Shaping a nanobody against Immunity protein 35

A glutamate sits on a strand of our target, Immunity protein 35 from Neptunitalea chrysea, and the starting nanobody meets it with hydrogen bonds from the backbone of its CDR3 loop. Nothing here is measured: structures and outcomes alike are computed predictions.

Target sequence: MNHTEAEIIAIVKKLMADLDIEYLEDIPFEIQVEKDIKKSYTKRIDMETAWGVGVSVPFHKKYEDGTIGITIDDATGEIEGYLFFSAGRPIPCYARLNEEGTYRLIPIGN

Starting nanobody: DVQLQASGGGSVQAGGSLRLSCVASQNLSDNNIMGWYRQVPGSQRERVALIYGDKAYYAGSVEGRFTISRDNAKNSIYLQMNNLKPEDSAVYYCRAGLFFAYWGQGTQVTVSS

Predicted starting complex, target first:
Amino acid sequence: MNHTEAEIIAIVKKLMADLDIEYLEDIPFEIQVEKDIKKSYTKRIDMETAWGVGVSVPFHKKYEDGTIGITIDDATGEIEGYLFFSAGRPIPCYARLNEEGTYRLIPIGN
Amino acid sequence: DVQLQASGGGSVQAGGSLRLSCVASQNLSDNNIMGWYRQVPGSQRERVALIYGDKAYYAGSVEGRFTISRDNAKNSIYLQMNNLKPEDSAVYYCRAGLFFAYWGQGTQVTVSS
């Protein structure tokens, strides 16, 4: 493992802060480690080892499922694929740090 | 894998009450994140209530009328639904987890005017 759970938590907290996305902080992130993740699952790349993180967001019509799912490649610490639902539809995005060290969304398929 | 079975649905008149139950195949603990969702045909599922330990969260449309609870000894969660309205009519589902979630079979709730 190239990352610890504590490092993954820190990455996700920074992502939420940088994107100005409110979440239910009293609900812990749901964290799982997965092996041999194929691009058909992430809609982007294969990963030998990945972290799946579930974030509970406030009850809103915009977030009908109430969860933002985040996949992180353990080898790189990069956020890959599938981020959150908006108006009941998946937004196929990943995230990268910009020149200022701030996460921004990059749509998948552009 | 967790197996979930929801029950307790039925037909009631507006203003009535129902209690839904969901039994898990594995032992529940305070560390389990559990919830109730509902779906009207042609719409996406919406989150109704969430419970983690002794913390409960509700959709605004049901707050004050619905109460989620957990009984770890019975491997069960419940949704007490009071002062039911026609817009509460839906198939209700229980869910374990967030991103890597397990779903129960739905139970129909029908509220008539």

Numbering runs sequentially along each chain and follows no antibody scheme. The glutamate is the target's Glu30, and its partners are the binder's Leu98, Phe99 and Phe100. The binder's CDR2 covers a patch around the target's Ile27, Pro28 and Phe59, while framework residues Tyr37 and Arg47 reach the target loop that carries Asp65 and Gly66. Each round applies mutations to the template, meaning the best design so far.

1. What happens with N31K and A59V, when the binder's Asn31 in CDR1 has no lasting contact and its Ala59 in CDR2 rests against the target's Phe59? The design ranks better and becomes the template, carrying both mutations forward. Lys31 only grazes target residues 30 to 32, and Val59 has no regular partner. The pose shifts, however: the binder's Ile33 leaves Ile27 for a backbone hydrogen bond to Glu30, and its Tyr37 moves from Asp65 to Phe59. The gain may come from this reseating, though neither mutation can be credited alone.

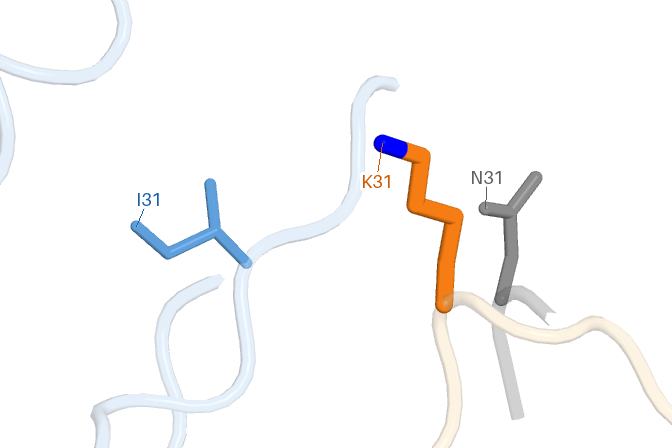
N31K near the target's Ile31, with the old binder laid onto the new pose, the old side chain gray, the new one orange and the target blue. Throughout, dashed lines are the polar contacts of just the one model drawn; only those that persist from model to model count as bonds in the text.

2. The binder's Asn32 in CDR1 brushes Glu30 and Gln32, while its Leu98 bonds to Glu30 through the backbone and lies against Glu30 and Gly54. What do N32A and L98N do? Computed binding goes down sharply. Ala32 makes no lasting contact, while Asn98 keeps Glu30, trades Gly54 for Thr67 and hydrogen-bonds to Ser56. The pose moves, and the binder's Ile33 loses its bond to Glu30. A new polar contact apparently cannot repay what is lost.

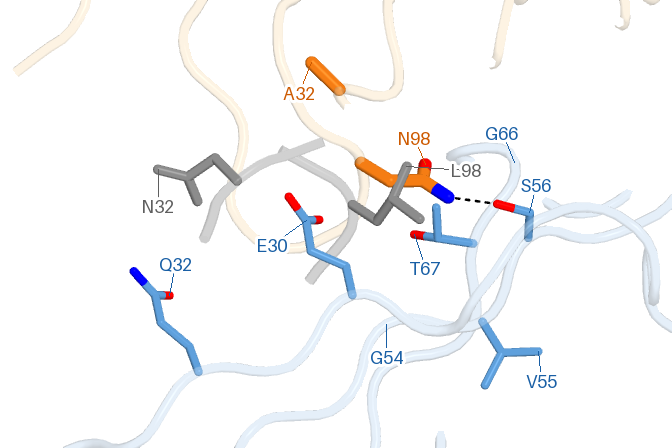
L98N and N32A, with target residues including Glu30, Gln32, Ser56 and Thr67.

3. How about I33P with Y57L, where the binder's Ile33 holds Glu30 by packing and a backbone bond, and its Tyr57 in CDR2 leans on Pro28? This pair ranks far worse, and the nanobody cannot be placed reliably. Proline has no backbone NH to donate and restricts the shape of a loop, so it plausibly disrupts the link to Glu30. The lost aromatic ring at 57 may contribute too.

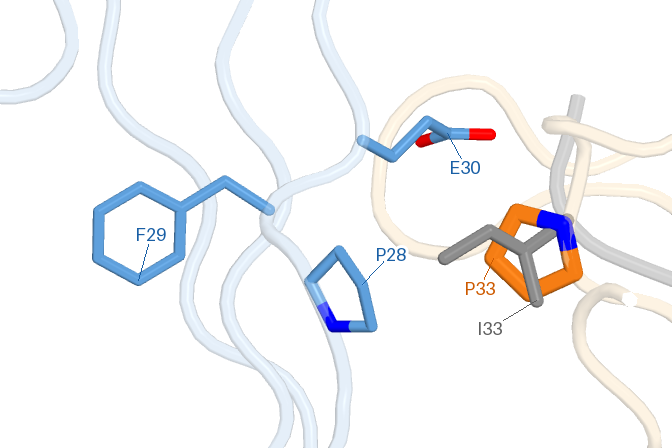
I33P beside the target's Pro28, Phe29 and Glu30.

4. In CDR3, Phe99 bonds to Glu30 through its backbone and lies across the target's Gly52, Val53, Gly69 and Ile70, while Phe100 just reaches Glu34. What follows from F99L and F100P? The design underperforms badly in silico, with no dependable pose to inspect. Glycines leave a strand surface open and flat, which probably suits a ring better than a branched leucine, but the proline could also distort the loop.

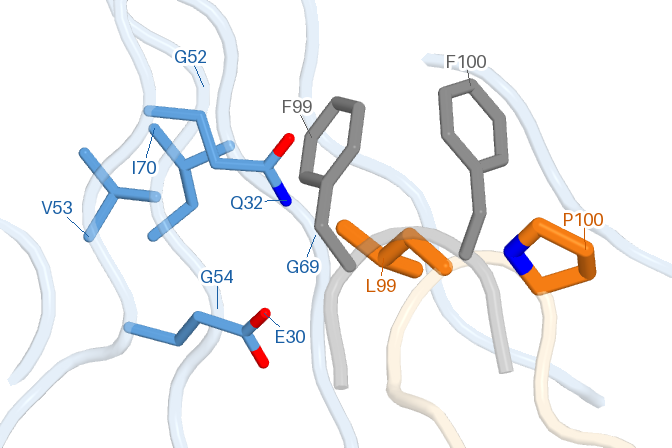
F99L and F100P, with target residues including Glu30, Gly52, Val53, Gly69 and Ile70.

5. Suppose the mutations are I33V and Y57D, again at the binder residues that meet Glu30 and Pro28. Which way does the prediction move? Computed binding goes down a long way, and no clear arrangement emerges. Valine retains the backbone NH, so suspicion falls more on aspartate, which would put a charge beside a nonpolar patch and near the target's acidic Asp26. That remains an inference.

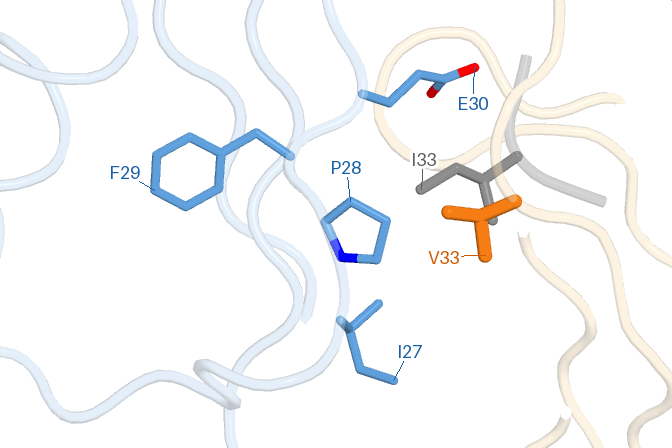
I33V with the target's Ile27, Pro28, Phe29 and Glu30.

6. The binder's Tyr52 in CDR2 sits against Pro28 and hydrogen-bonds to the backbone of Ile31; its Arg95 in CDR3 bonds to Thr67 and the backbone of Asp65. What would you expect of Y52F and R95G? The result ranks far worse, and its placement is uncertain. Phenylalanine lacks the hydroxyl and glycine has no side chain, so lost polar anchors are a likely cause, perhaps along with a looser CDR3.

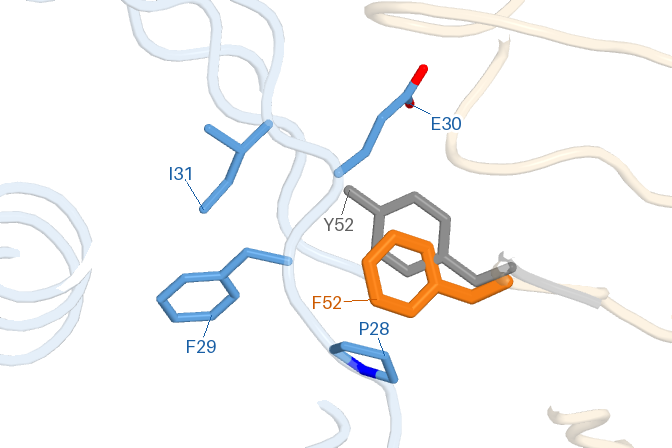
Y52F alongside the target's Pro28, Phe29, Glu30 and Ile31.

7. What of L50Q and L98H, given that the binder's Leu50 in CDR2 contacts Ile27 and its Leu98 sits over Glu30 and Gly54? In silico, the pair underperforms by a wide margin. There is no trustworthy pose, so we can only reason from chemistry. Both replacements are more polar than leucine, and burying them may cost more in lost contact with water than the target gives back.

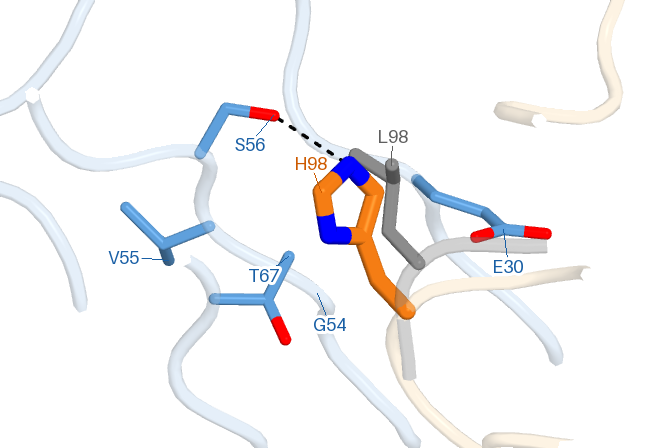
L98H among the target's Glu30, Gly54, Val55, Ser56 and Thr67.

8. Now take Y52S and F99E, at the binder's Tyr52, which meets Pro28 and Ile31, and its Phe99, which covers the surface around Gly52 and Gly69. How does the design fare? It ranks far below the template, without a credible pose. Serine probably falls short of Pro28, and glutamate would lay a charge on an uncharged surface close to the target's own Glu30. Either could account for the drop.

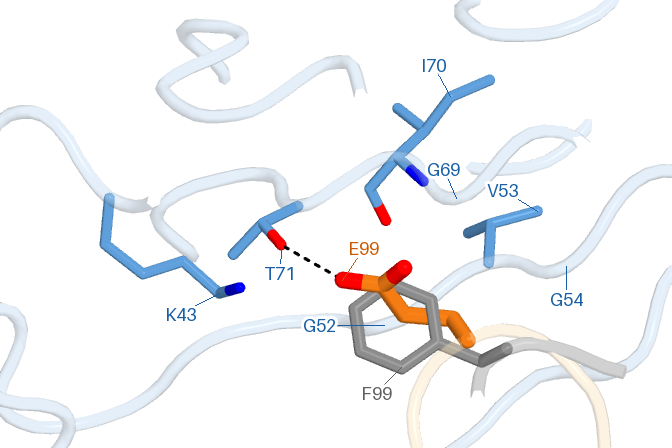
F99E with target residues including Lys43, Gly52, Val53, Gly69 and Ile70.

9. The binder's Gly97 in CDR3 lightly touches Glu30, the same target residue that its Ile33 holds. Where do I33V and G97N lead? Computed binding goes down steeply, and the complex is left poorly defined. Glycine fits tight spaces and allows unusual backbone angles, so asparagine may crowd or reshape CDR3, although the valine's share is unknown.

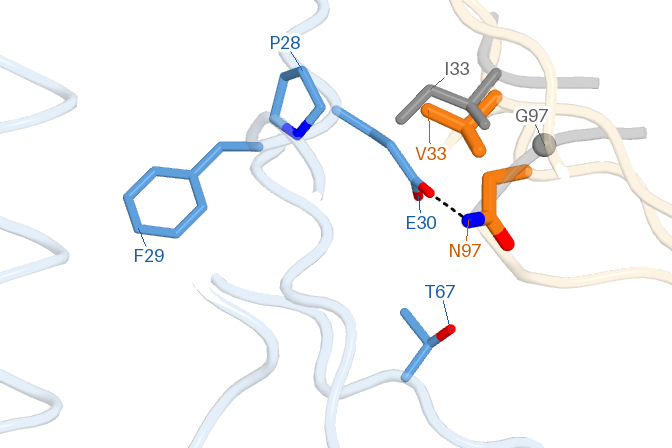
I33V and G97N with the target's Pro28, Phe29, Glu30 and Thr67.

10. What comes of Y57F and L98A, with the binder's Tyr57 on Pro28 and its Leu98 on Glu30 and Gly54? The design ranks much worse. Ala98 keeps its contacts with Glu30 but no longer reaches Gly54, and Phe57 settles against Ile27 and Phe59 in a shifted pose. As in round 2, the binder's Ile33 loses its bond to Glu30 and its Tyr37 leaves Phe59. Both rounds replace Leu98, which suggests that its bulk helps seat the nanobody.

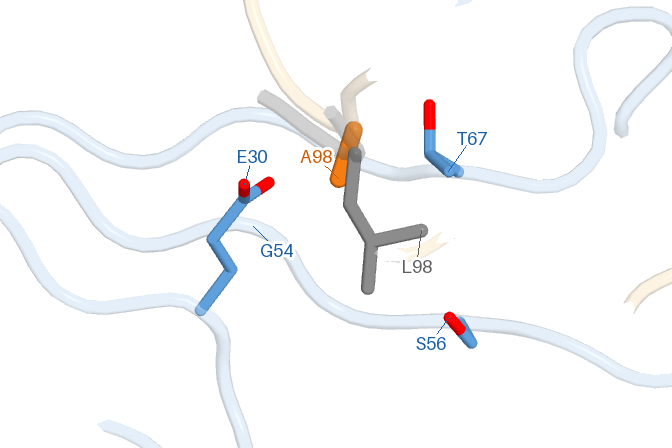
L98A next to the target's Glu30, Gly54, Ser56 and Thr67.

11. The binder's Asn32 skims Glu30 and Gln32, and its Phe100 skims Glu34. What do you predict for N32I and F100N? The design outperforms the template in silico and takes its place, so both mutations are kept. Ile32 touches the same residues just as lightly, Asn100 grazes Glu30 and Glu34, and the binder's Tyr52 loses its bond to Ile31. These contacts do not explain the gain.

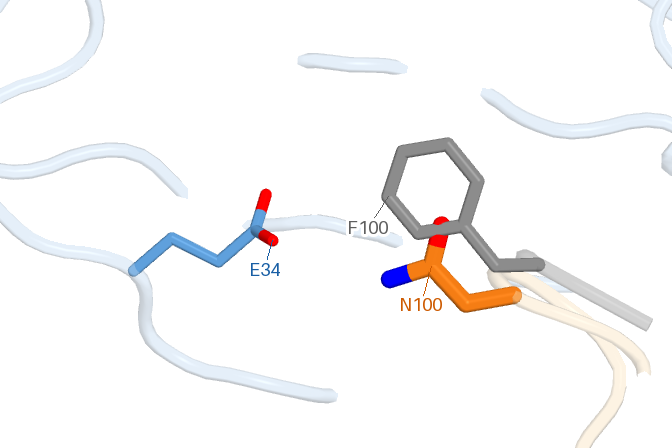
F100N beside the target's Glu34.

12. In this template, the binder's Lys31 bonds to Gln32 through its backbone, and its Ile32 brushes Glu30 and Gln32. What happens with K31R and I32N? Computed binding goes down heavily. Arg31 finds no stable partner, Asn32 only grazes Glu30, and the shifted pose costs the binder's Ile33 its bond to Glu30. Since I32N undoes part of round 11, isoleucine may help position CDR1, but the arginine could equally be responsible.

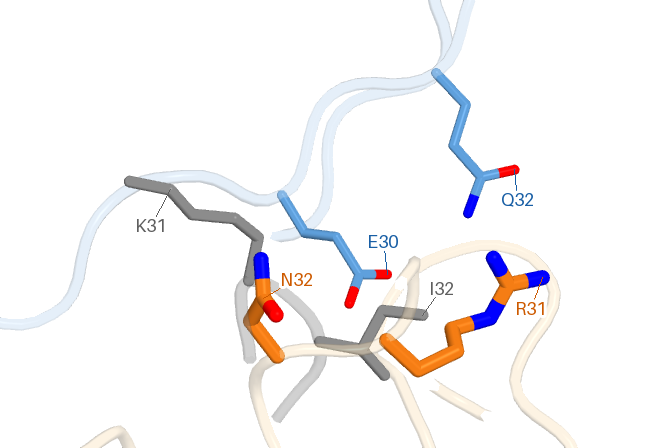
K31R and I32N near the target's Glu30 and Gln32, with the old binder overlaid on the new pose.

13. How do I33V and Y57P compare with a template whose Ile33 holds Glu30 and whose Tyr57 rests on Pro28? They rank worse. Val33 preserves both the packing and the backbone bond, whereas Pro57 has no consistent contact, and the binder's Leu98 picks up Thr67. Losing the ring against Pro28 is the simplest reading, though valine is never tested alone.

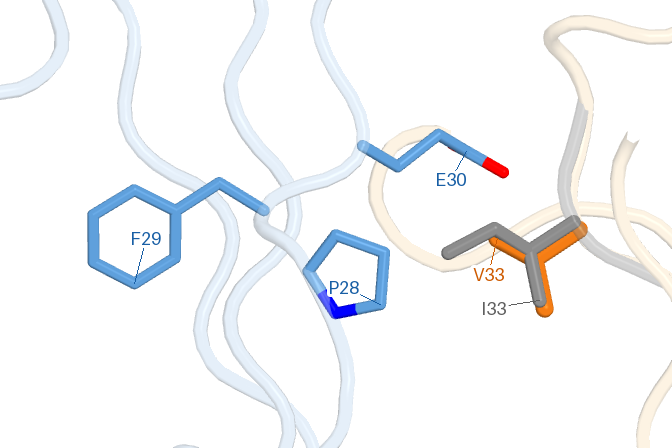
I33V facing the target's Pro28, Phe29 and Glu30.

14. Consider I32S and I33P, neighbours in CDR1, where Ile32 lightly meets Glu30 and Gln32 and Ile33 bonds to Glu30. What is the effect? The design underperforms severely in silico. Ser32 has no regular contact, and Pro33 merely brushes Ile27. In the framework, Gln44 parts from the target's Phe59 and Arg47 from its Leu24. The missing bond to Glu30 fits proline's lack of an NH, and the disturbance seems to spread across the interface.

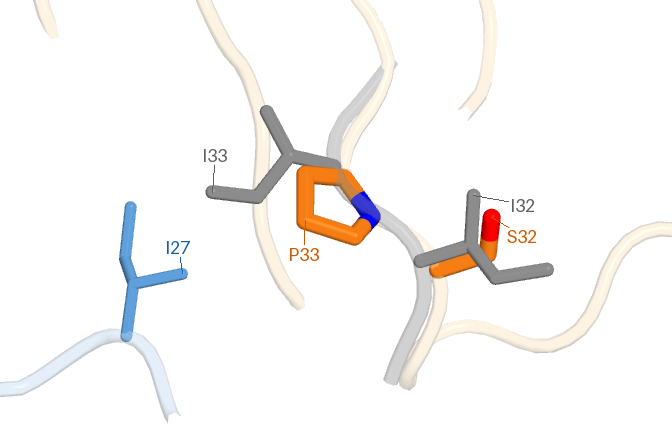
I33P and I32S with the target's Ile27, the old binder superimposed on the new pose.

15. What if Y57S replaces the binder's ring on Pro28 while G97R replaces its glycine at the edge of Glu30? The design ranks far worse and yields no reliable pose. Arginine near a glutamate might promise a salt bridge, but only if there is room. Together with round 9, this hints that position 97 needs to stay small, with the caveat that each round also changes another contact residue.

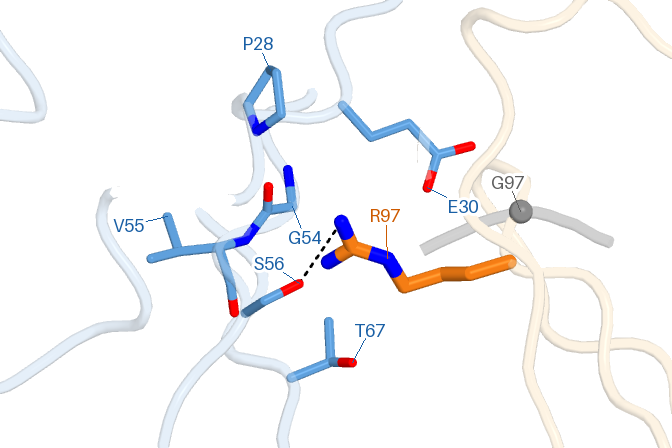
G97R with target residues including Pro28, Glu30, Ser56 and Thr67.

16. The binder's Lys31 makes its backbone bond to Gln32, and its Asn100 just reaches Glu30 and Glu34. Where do K31S and N100S leave us? Computed binding goes down. Ser31 grazes target residues 30 to 32 without that bond, and Ser100 keeps only a faint touch on Glu30. Lysine may help through loop positioning or attraction to an acidic surface, but the two mutations cannot be separated.

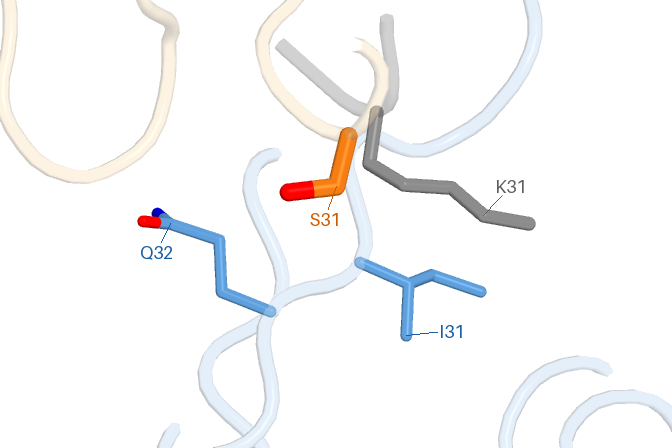
K31S near the target's Ile31 and Gln32.

17. What do I33P and Y57F produce, starting from the binder's Ile33 on Glu30 and its Tyr57 on Pro28? The pair underperforms greatly in silico. Pro33 lies against Ile27, Phe57 meets Leu24, Ile27 and Phe59, and the binder's Tyr37 returns from Phe59 to Asp65. This resembles the starting pose, suggesting that the backbone bond from position 33 helps maintain the newer one.

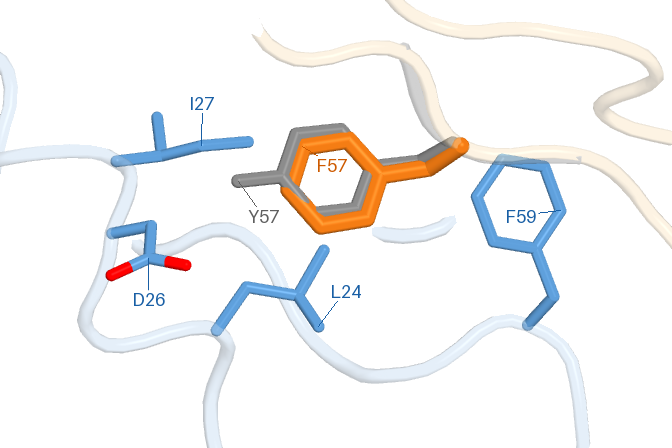
Y57F among the target's Leu24, Asp26, Ile27 and Phe59, with the old binder laid onto the new pose.

The best design overall is the template from round 11, carrying N31K, N32I, A59V and F100N. It ranks far better than the start, and its interface is predicted with confidence.

Final nanobody: DVQLQASGGGSVQAGGSLRLSCVASQNLSDKIIMGWYRQVPGSQRERVALIYGDKAYYVGSVEGRFTISRDNAKNSIYLQMNNLKPEDSAVYYCRAGLFNAYWGQGTQVTVSS

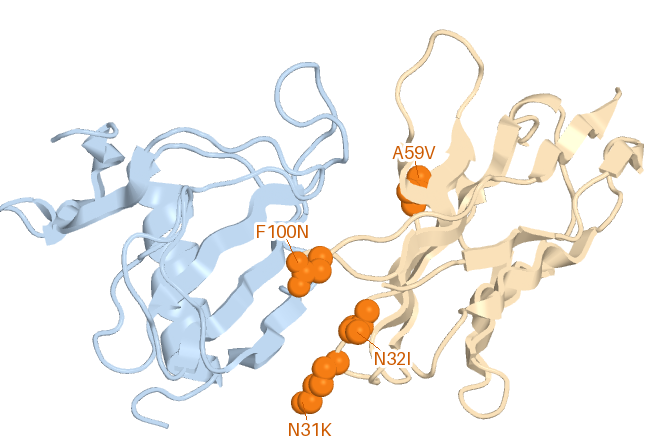
The whole final complex, with the target pale blue, the binder pale orange and the side chains that differ from the start as orange spheres.

So what does this target want from a binder? The predictions favor backbone hydrogen bonds to its Glu30 from binder positions 33, 98 and 99, and to its Gln32 from position 31. The preferred binder side chains are aliphatic at 33, glycine at 97, leucine at 98 over the target's Gly54, and a flat aromatic ring at 99 over its Gly52, Val53, Gly69, Ile70 and Phe84.

Around that core, the predictions favor a nonpolar Leu50 on the target's Ile27, and the rings of Tyr52 and Tyr57 on its Pro28. The binder's Tyr37, Gln44 and Arg47 gather around the target's Phe59, while the long, polar Arg95 hydrogen-bonds to the target's Thr67, Ser86 and Asp65 backbone.

They disfavor proline at binder position 33, larger residues at 97, small or polar replacements at 98, acidic residues at 57 or 99, and stripping the side chain from 95. Because the mutations come in pairs, each preference is an inference. The computed gains come from changing peripheral positions while keeping the core side chains, so Lys31, Ile32, Val59 and Asn100 are best retained together.